The target is a Mor transcription activator family protein from Gammaproteobacteria.

Target sequence: MRLDVQQLPGSLREVIDVIGIDATLRLVEHLGGTRLYIPEAITPEHPVVAMLGHHNGFALAERFGGEQLLLPRCIAAVRAVRDASIRAQRAGGASTKKLALSHGLTERQIYAILAGGEEEESPQQELL

Starting minibinder sequence: QDFSDMDYEDAKEAVILVEAIIKQLKKSGKPISKKTMKELYSLLREFKRLRRKLKKELEEANQ

Structure prediction before any mutation:
């Protein structure tokens, strides 16, 4: 999407180019439906840096500092895409630990996704 | 999966997300299973269909 507004928001395509698809999916899943302000002088304590890691967080600030990102709202679509990506990466040999780290999920959530579809958002630990 | 709360802009972005995943997988050079590709293309087809539907609904609402 492209608009002729003052201070054009960064497109999701540009975000993907800067931080990659996995980090973009993580960002949209957690902050979707919000207007995310990216400070020009981002610090390591900023929630975006904590969420995405140092490299990705500072890369976002370098490209989008002083701008707002409009993130899509539809969490169901984002999660469907995320889950399909996780299954694809697993079929390609990625470990469950690596998938958990790159997508910001627990290994338990990864196992649930791989089992064909129920996400473990419950506070129960299953062993309980 | 229920995408009923999606608007036109959401559908446009969902297409971008799936296309980016497919592009990344093809660029990786790794063999990609047919099951994996069928799942991704099925999602892409569904989001493209929704994008067309929502665009039409948006245009009709603006009449």
């Amino acid at each position: 999407m492209r608009l002729d507004v003052q201070q054009l928001p960064g497109s999701l395509r540009e975000v993907i180019d800067v931080i990659g698809i996995d980090a973009t999916l993580r960002l949209v899943e957690h902050l979707g439906g919000t207007r995310l302000y990216i400070p020009e002088a981002i610090t390591p304590e900023h929630p975006v840096v904590a969420m995405l890691g140092h490299h990705n967080g500072f890369a976002l600030a370098e490209r989008f500092g002083g701008e707002q990102l409009l993130l899509p709202r539809c969490i169901a679509a984002v999660r469907a895409v995320r889950d399909a990506s996780i299954r694809a990466q697993r079929a390609g040999g990625a470990s469950t630990k690596k998938l958990a780290l790159s997508h910001g999920l627990t290994e338990r959530q990864i196992y649930a996704i791989l089992a064909g579809g129920e996400e473990e958002e419950s506070p129960q630990q299953e062993l309980l | 999966q229920d995408f009923s709360d999606m608007d036109y802009e959401d559908a446009k972005e969902a297409v971008i997300l799936v296309e980016a995943i497919i592009k990344q997988l093809k660029k990786s050079g790794k063999p990609i299973s047919k099951k994996t590709m069928k799942e991704l293309y099925s999602l892409l087809r569904e989001f493209k269909r929704l994008r067309r539907k929502l665009k039409k609904e948006l245009e009709e609402a603006n009449q």

No measurements underlie the structures or binding outcomes described here; all are computed predictions.

## Variant 1

The binder with Glu9→Asp/Thr36→Asn is superior by the score to the starting design and becomes the incumbent. Position 9 makes no lasting contact with either side chain. In helix 2, Thr36 touches target Ala88, whereas Asn36 also reaches target Arg87; nearby, the binder's loop residue Lys30 meets target Gly92. This wider contact may explain the gain, but neither replacement is tested alone.

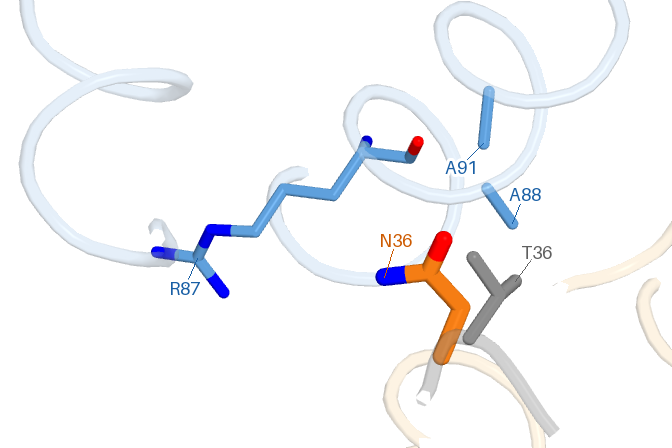
Thr36→Asn, with the old side chain in gray, the new in orange, and target Arg87, Ala88 and Ala91 in blue. Throughout, dashed lines are the polar contacts of just the one model drawn; the description keeps to bonds found in a majority of the models.

## Variant 2

Ile21→Trp is predicted to weaken binding greatly. The binder's Ile21, in helix 1, fits against target Ile21, Val81 and Ser85. With tryptophan there, the binder cannot be placed reliably on the target, which suggests that the indole ring is too large for the space.

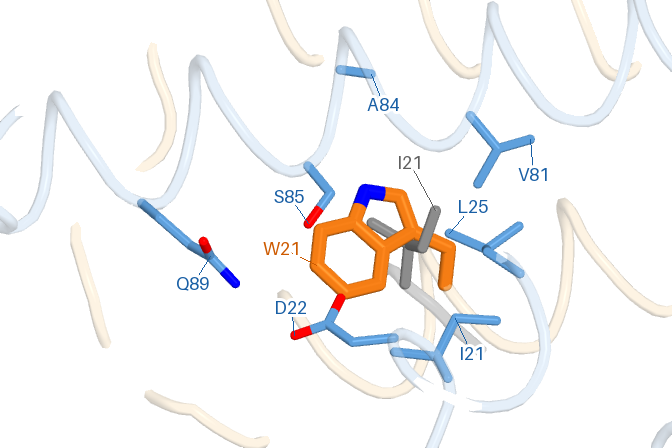
Ile21→Trp among target Ile21, Leu25, Val81 and Ser85.

## Variant 3

The Asp10→Leu variant is expected to be a weaker binder than the incumbent. Asp10, in helix 1, lies along the target's Pro72–Cys74 loop and hydrogen-bonds to its backbone at Arg73. Leucine cannot form that bond and instead meets target Leu70 and Leu71. The binder shifts, and its Phe3 leaves target Ala76, Ala77 and Ala80, which probably adds to the cost.

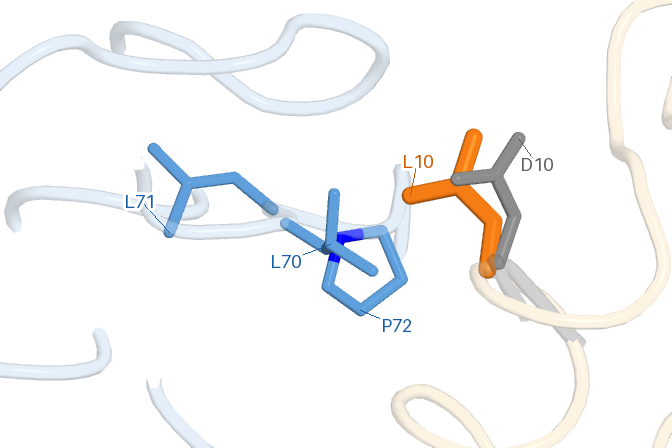
Asp10→Leu beside target Leu70, Leu71 and Pro72, with the old binder superimposed on the new pose.

## Variant 4

Leu25→Val/Phe47→Tyr is far inferior by the score. Val25, in helix 1, loses the leucine's contact with target Ala88. In helix 2, Phe47 covers target Ala77 and Val81, but Tyr47 meets target Cys74 in a shifted pose that also dislodges binder Phe3. Shorter reach at one position and a hydroxyl on a nonpolar surface at the other could both contribute.

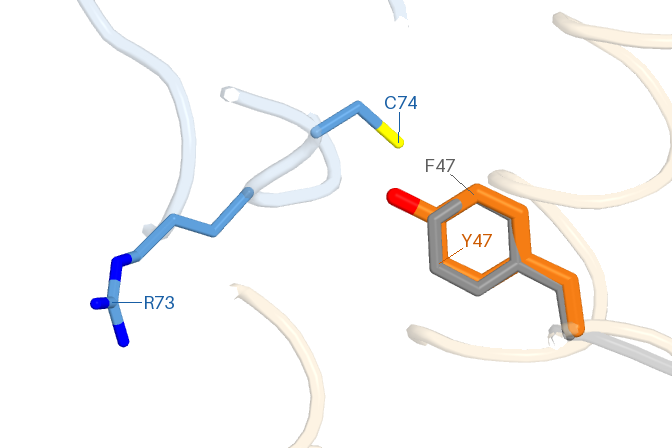
Phe47→Tyr near target Arg73 and Cys74, with the old binder superimposed on the new pose.

## Variant 5

With Asp10→Trp/Gln24→Leu, the design is expected to be a much weaker binder. It adopts a different pose, in which Trp10 lies against target Gly33, Thr34 and Leu70–Pro72 without the hydrogen bond to target Arg73. Leu24, in helix 1, presses on target Ile21, which glutamine only grazes. The bulky tryptophan may drive the rearrangement, though the effects cannot be separated.

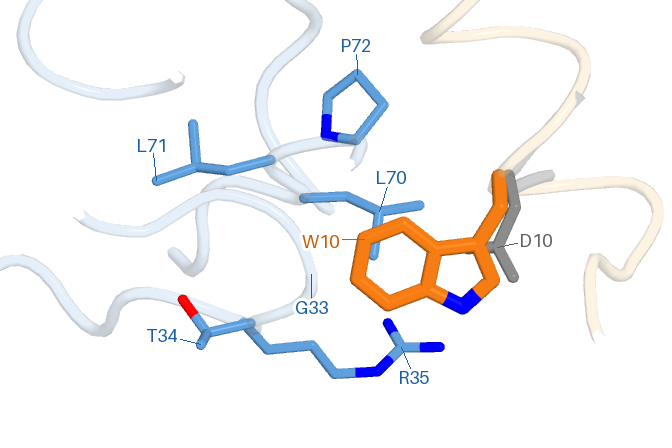
Asp10→Trp near target Gly33, Thr34 and Leu70–Pro72, with the old binder overlaid on the new pose.

## Variant 6

Gln24→Val alone is predicted to weaken binding sharply. Valine makes fuller contact with target Ile21, but other parts of helix 1 let go: binder Ile16, Ile21 and Leu25 lose target Leu12, Val81 and Ala88, respectively. The β-branched side chain may unsettle the helix, and a new salt bridge from binder Asp7 to target Arg73 does not compensate.

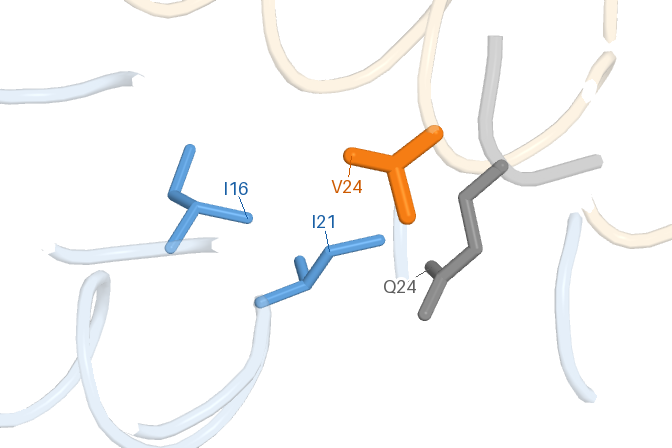
Gln24→Val beside target Ile16 and Ile21.

## Variant 7

Leu17→Ile is inferior to the incumbent by the score. From the middle of helix 1, both isomers touch target Leu12 and Leu25. After the replacement, however, binder Ile16 loses target Leu12 and binder Ile21 loses target Val81. Moving the branch closer to the backbone seems to disturb neighboring contacts, even at constant volume.

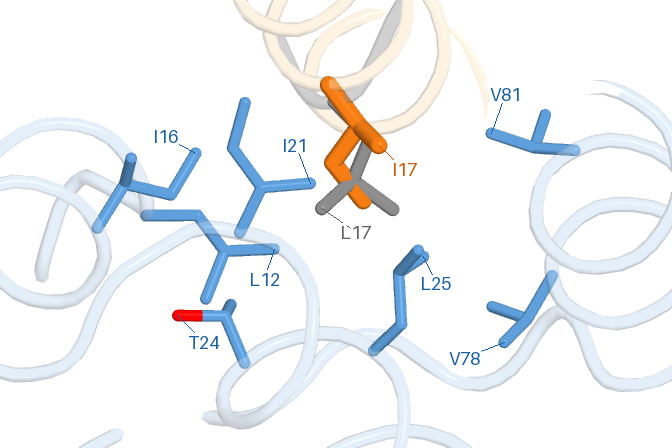
Leu17→Ile among target Leu12, Ile21, Leu25 and Val81.

## Variant 8

A large loss of binding strength is predicted for Leu17→Val/Leu25→Val. Val17 still reaches target Leu12 and Leu25, but Val25 scarcely meets target Ala88, and binder Ile16, Ala20 and Ile21 all lose contact with some of their partners. The shorter, β-branched side chains plausibly loosen helix 1, although the share of each is unknown.

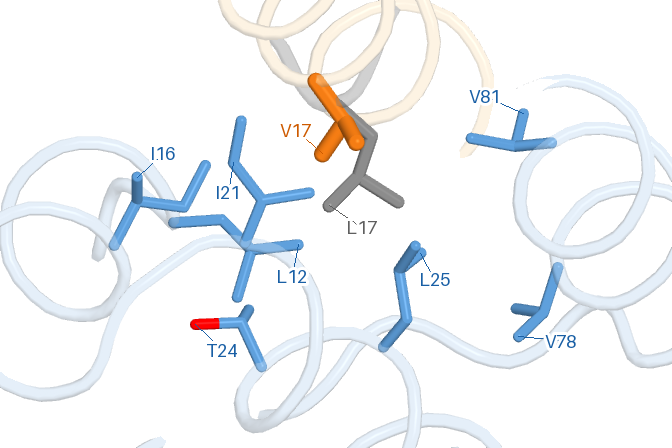
Leu17→Val among target Leu12, Ile16, Leu25 and Val81.

## Variant 9

Asp10→Tyr is far inferior by the score. Tyrosine retains a hydrogen bond to the backbone of target Arg73, but in a different pose, resting against target Gly33 and Pro72. That bond alone is evidently not enough. Leucine, tryptophan and tyrosine here all accompany a displaced binder, suggesting that this loop suits a small, polar partner.

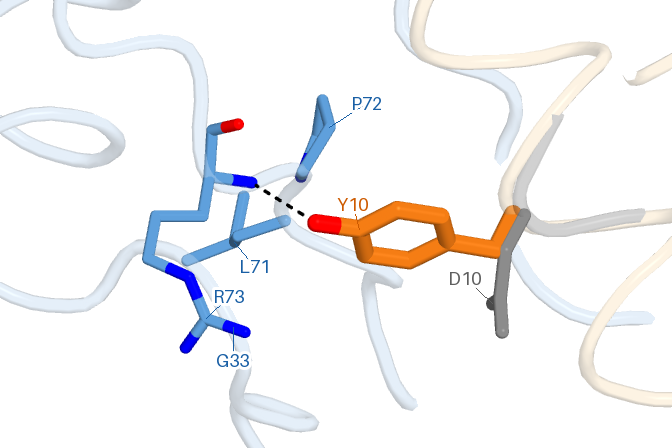
Asp10→Tyr near target Gly33, Pro72 and Arg73, with the old binder overlaid on the new pose.

## Variant 10

The Leu40→Phe variant is expected to be a weaker binder. Leu40, in helix 2, touches target Ala84, and the phenyl ring extends to target Ser85 and Ala88. Meanwhile, binder Val18 loses target Val81 and binder Ile21 loses target Ser85. The ring appears to gain its contacts by crowding out helix 1.

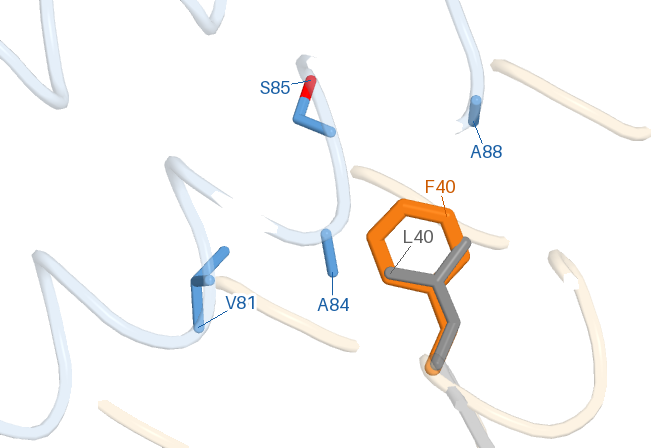
Leu40→Phe facing target Val81, Ala84, Ser85 and Ala88.

## Variant 11

Leu43→Lys is predicted to weaken binding. Leucine spans target Ala80 and Val81 from helix 2; lysine keeps only Ala80, which binder Phe3 no longer touches. A charged side chain is probably a poor match for this nonpolar patch, despite a salt bridge gained elsewhere between binder Glu19 and target Arg13.

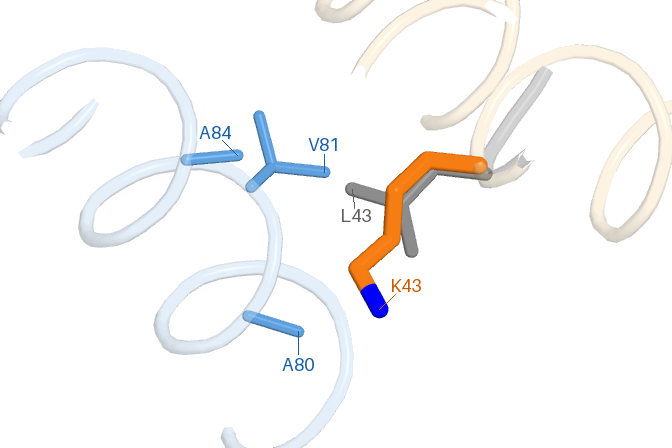
Leu43→Lys facing target Ala80, Val81 and Ala84.

## Variant 12

By the score, Val18→Arg/Pro31→Ser is greatly inferior. In the incumbent, Val18 of helix 1 sits against target Val81, while Pro31, in the loop between the helices, skims target Ala91 and Gly92. The variant yields no dependable pose. Forcing a long, charged arginine into a nonpolar contact is the likelier cause, but losing proline may also matter.

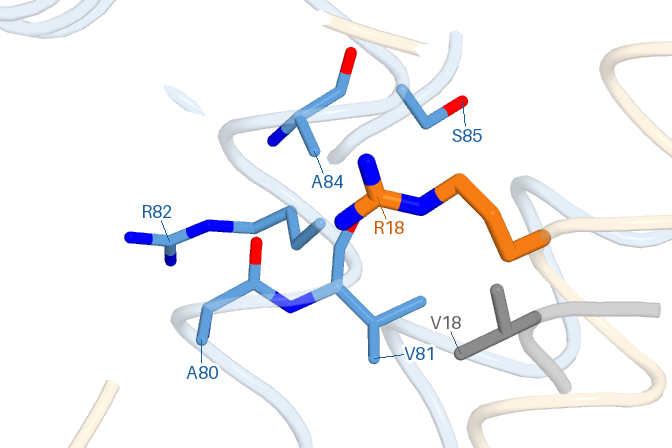
Val18→Arg near target Val81, Ala84 and Ser85, with the variant superimposed on the earlier pose.

## Variant 13

Ala20→Ser leaves predicted binding about the same, and the incumbent stays. Alanine, in helix 1, rests against target Ile16 and Ile21, whereas serine only brushes them. The position seems to tolerate a small polar group without benefiting from it.

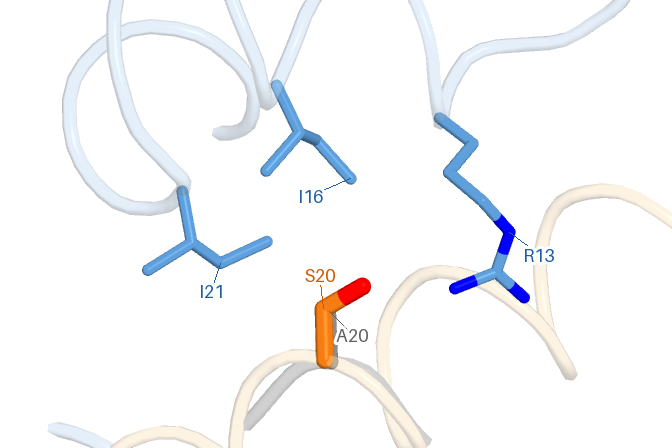
Ala20→Ser beside target Arg13, Ile16 and Ile21.

## Variant 14

Glu13→Asp/Leu17→Ile is expected to give a weaker binder. Asp13, in helix 1, preserves the contacts with target Leu12 and Pro72. Ile17 adds target Ile21 and Val81 to its partners, but binder Ile21 again loses that valine. The outcome resembles that of Leu17→Ile alone, so the isoleucine may suffice to explain it.

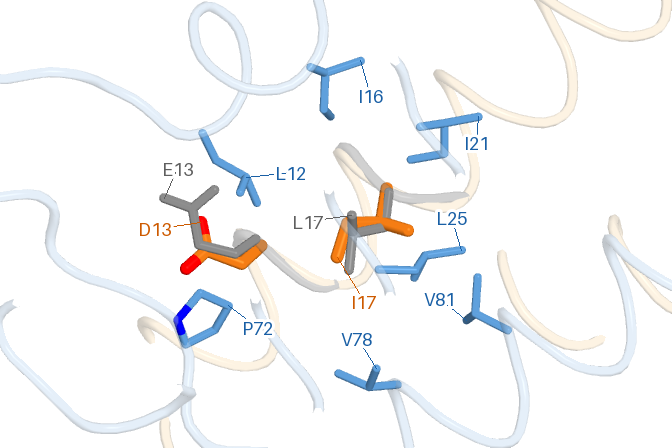
Glu13→Asp/Leu17→Ile among target Leu12, Ile21, Leu25, Pro72 and Val81.

## Variant 15

Ser33→Pro is predicted to strengthen binding and joins Glu9→Asp/Thr36→Asn in the incumbent. Serine, in the loop between the helices, has no persistent partner. Proline meets target Ala91, and its binder neighbor Ile32 settles against target Ala88. The ring offers nonpolar surface and restricts the backbone, which may hold the loop in a suitable shape.

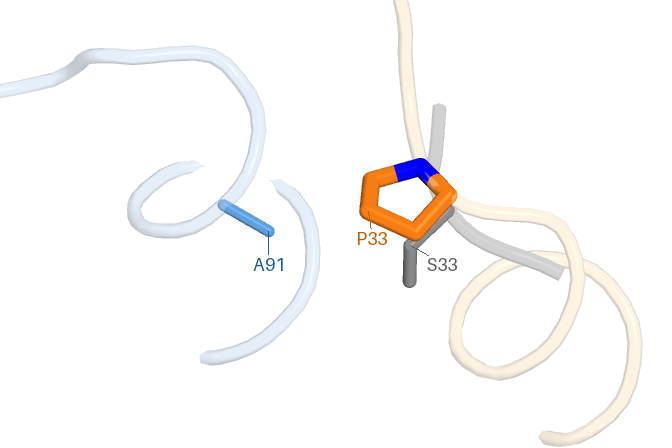
Ser33→Pro beside target Ala91.

## Variant 16

Ile21→Val is superior by the score to the new incumbent and is carried forward. Valine keeps the contacts with target Ile21, Val81 and Ser85. Binder Glu19 gains a salt bridge to target Arg13, and binder Gln24 and Leu25 reach target Ile21 and Gln89, respectively. A smaller side chain may let helix 1 sit closer, consistent with the penalty for tryptophan here.

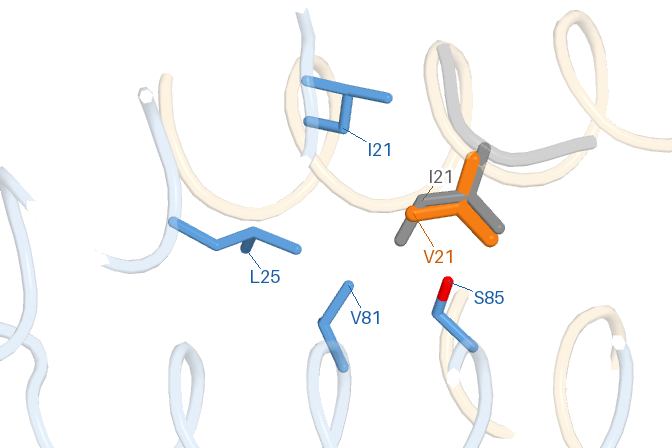
Ile21→Val among target Ile21, Leu25, Val81 and Ser85.

## Variant 17

Glu13→Asp/Leu17→Phe is about level with the incumbent by the score and is not retained. Phe17 keeps target Leu12 and Leu25 and adds target Val28, Val78 and Val81. However, binder positions 13 and 10 lose their hydrogen bonds to the target backbone at Leu12 and Arg73. Broader nonpolar contact may offset these polar losses.

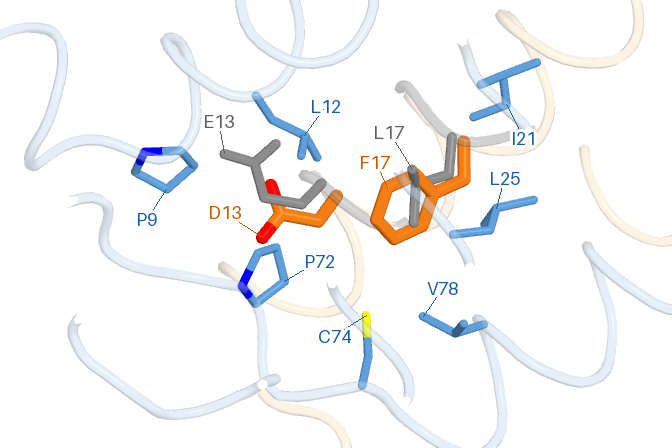
Glu13→Asp/Leu17→Phe among target Leu12, Leu25, Pro72 and Val78.

## Variant 18

Gln24→Ser/Leu25→Asp is predicted to weaken binding. Ser24 hardly reaches target Ile21, and Asp25 retains only a trace of the leucine's contact with target Ala88 and Gln89. The salt bridge from binder Glu19 also disappears. Both replacements remove contact surface, and a carboxylate probably suits the target alanine poorly, so either could be responsible.

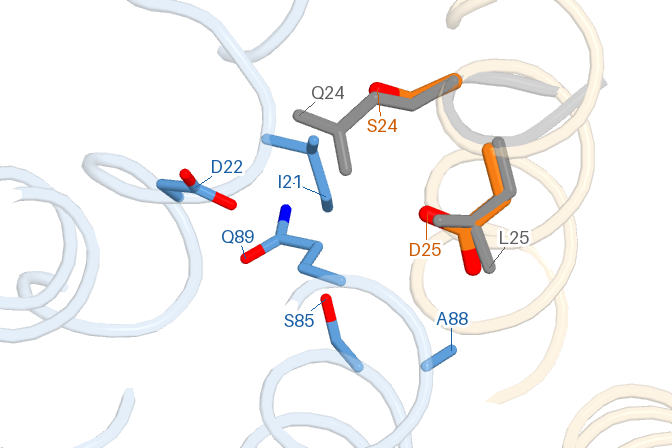
Gln24→Ser/Leu25→Asp near target Ile21, Ala88 and Gln89.

## Variant 19

The Ile16→Ala variant is expected to bind about as well as the incumbent, which remains in place. In helix 1, isoleucine touches target Leu12 and Arg13, while alanine keeps only Arg13. The extra bulk apparently contributes little.

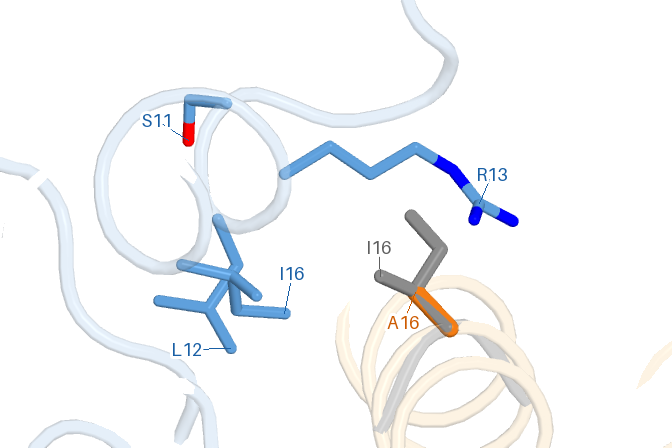
Ile16→Ala beside target Ser11, Leu12, Arg13 and Ile16.

## The final design

The best design is variant 16, which carries Glu9→Asp/Ile21→Val/Ser33→Pro/Thr36→Asn. Its interface is modelled with confidence, and it is expected to be a much stronger binder than the starting design.

Final sequence: QDFSDMDYDDAKEAVILVEAVIKQLKKSGKPIPKKNMKELYSLLREFKRLRRKLKKELEEANQ

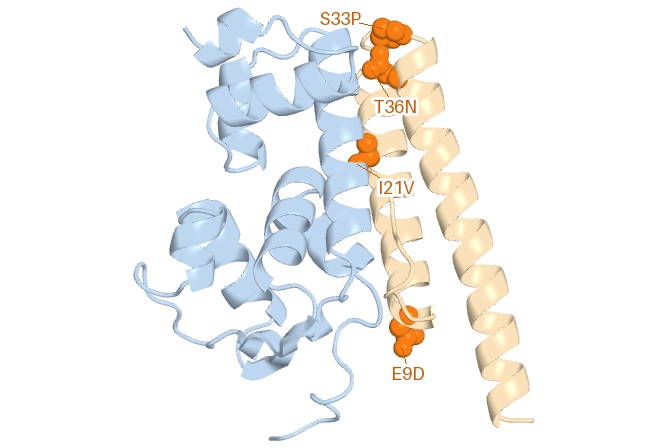
The final complex, with the target in pale blue, the binder in pale orange and side chains that differ from the start as orange spheres.

## What the target favors

The predictions favor a closely fitted nonpolar face against target Leu12, Ile21 and Leu25 and the target helix from Ala76 to Gly92. On binder helix 1, this means leucine at 17 (or possibly phenylalanine), compact valines at 18 and 21, and leucine at 25, with glutamine retained at 24. Binder Phe3, Leu40, Leu43 and Phe47 complete the face. At one end, the small, polar Asp10 suits the target's Pro72–Cys74 loop; at the other, binder Pro33 is favored, perhaps helped by Asn36. Binder positions 16 and 20 are more forgiving, accepting alanine and serine, respectively.

The predictions disfavor bulky rings at binder positions 10, 21 and 40, β-branching at 17 and 24, and charge at 43 and probably at 18 and 25. Added contact at one position is unlikely to help if it pushes the neighboring residues off the target.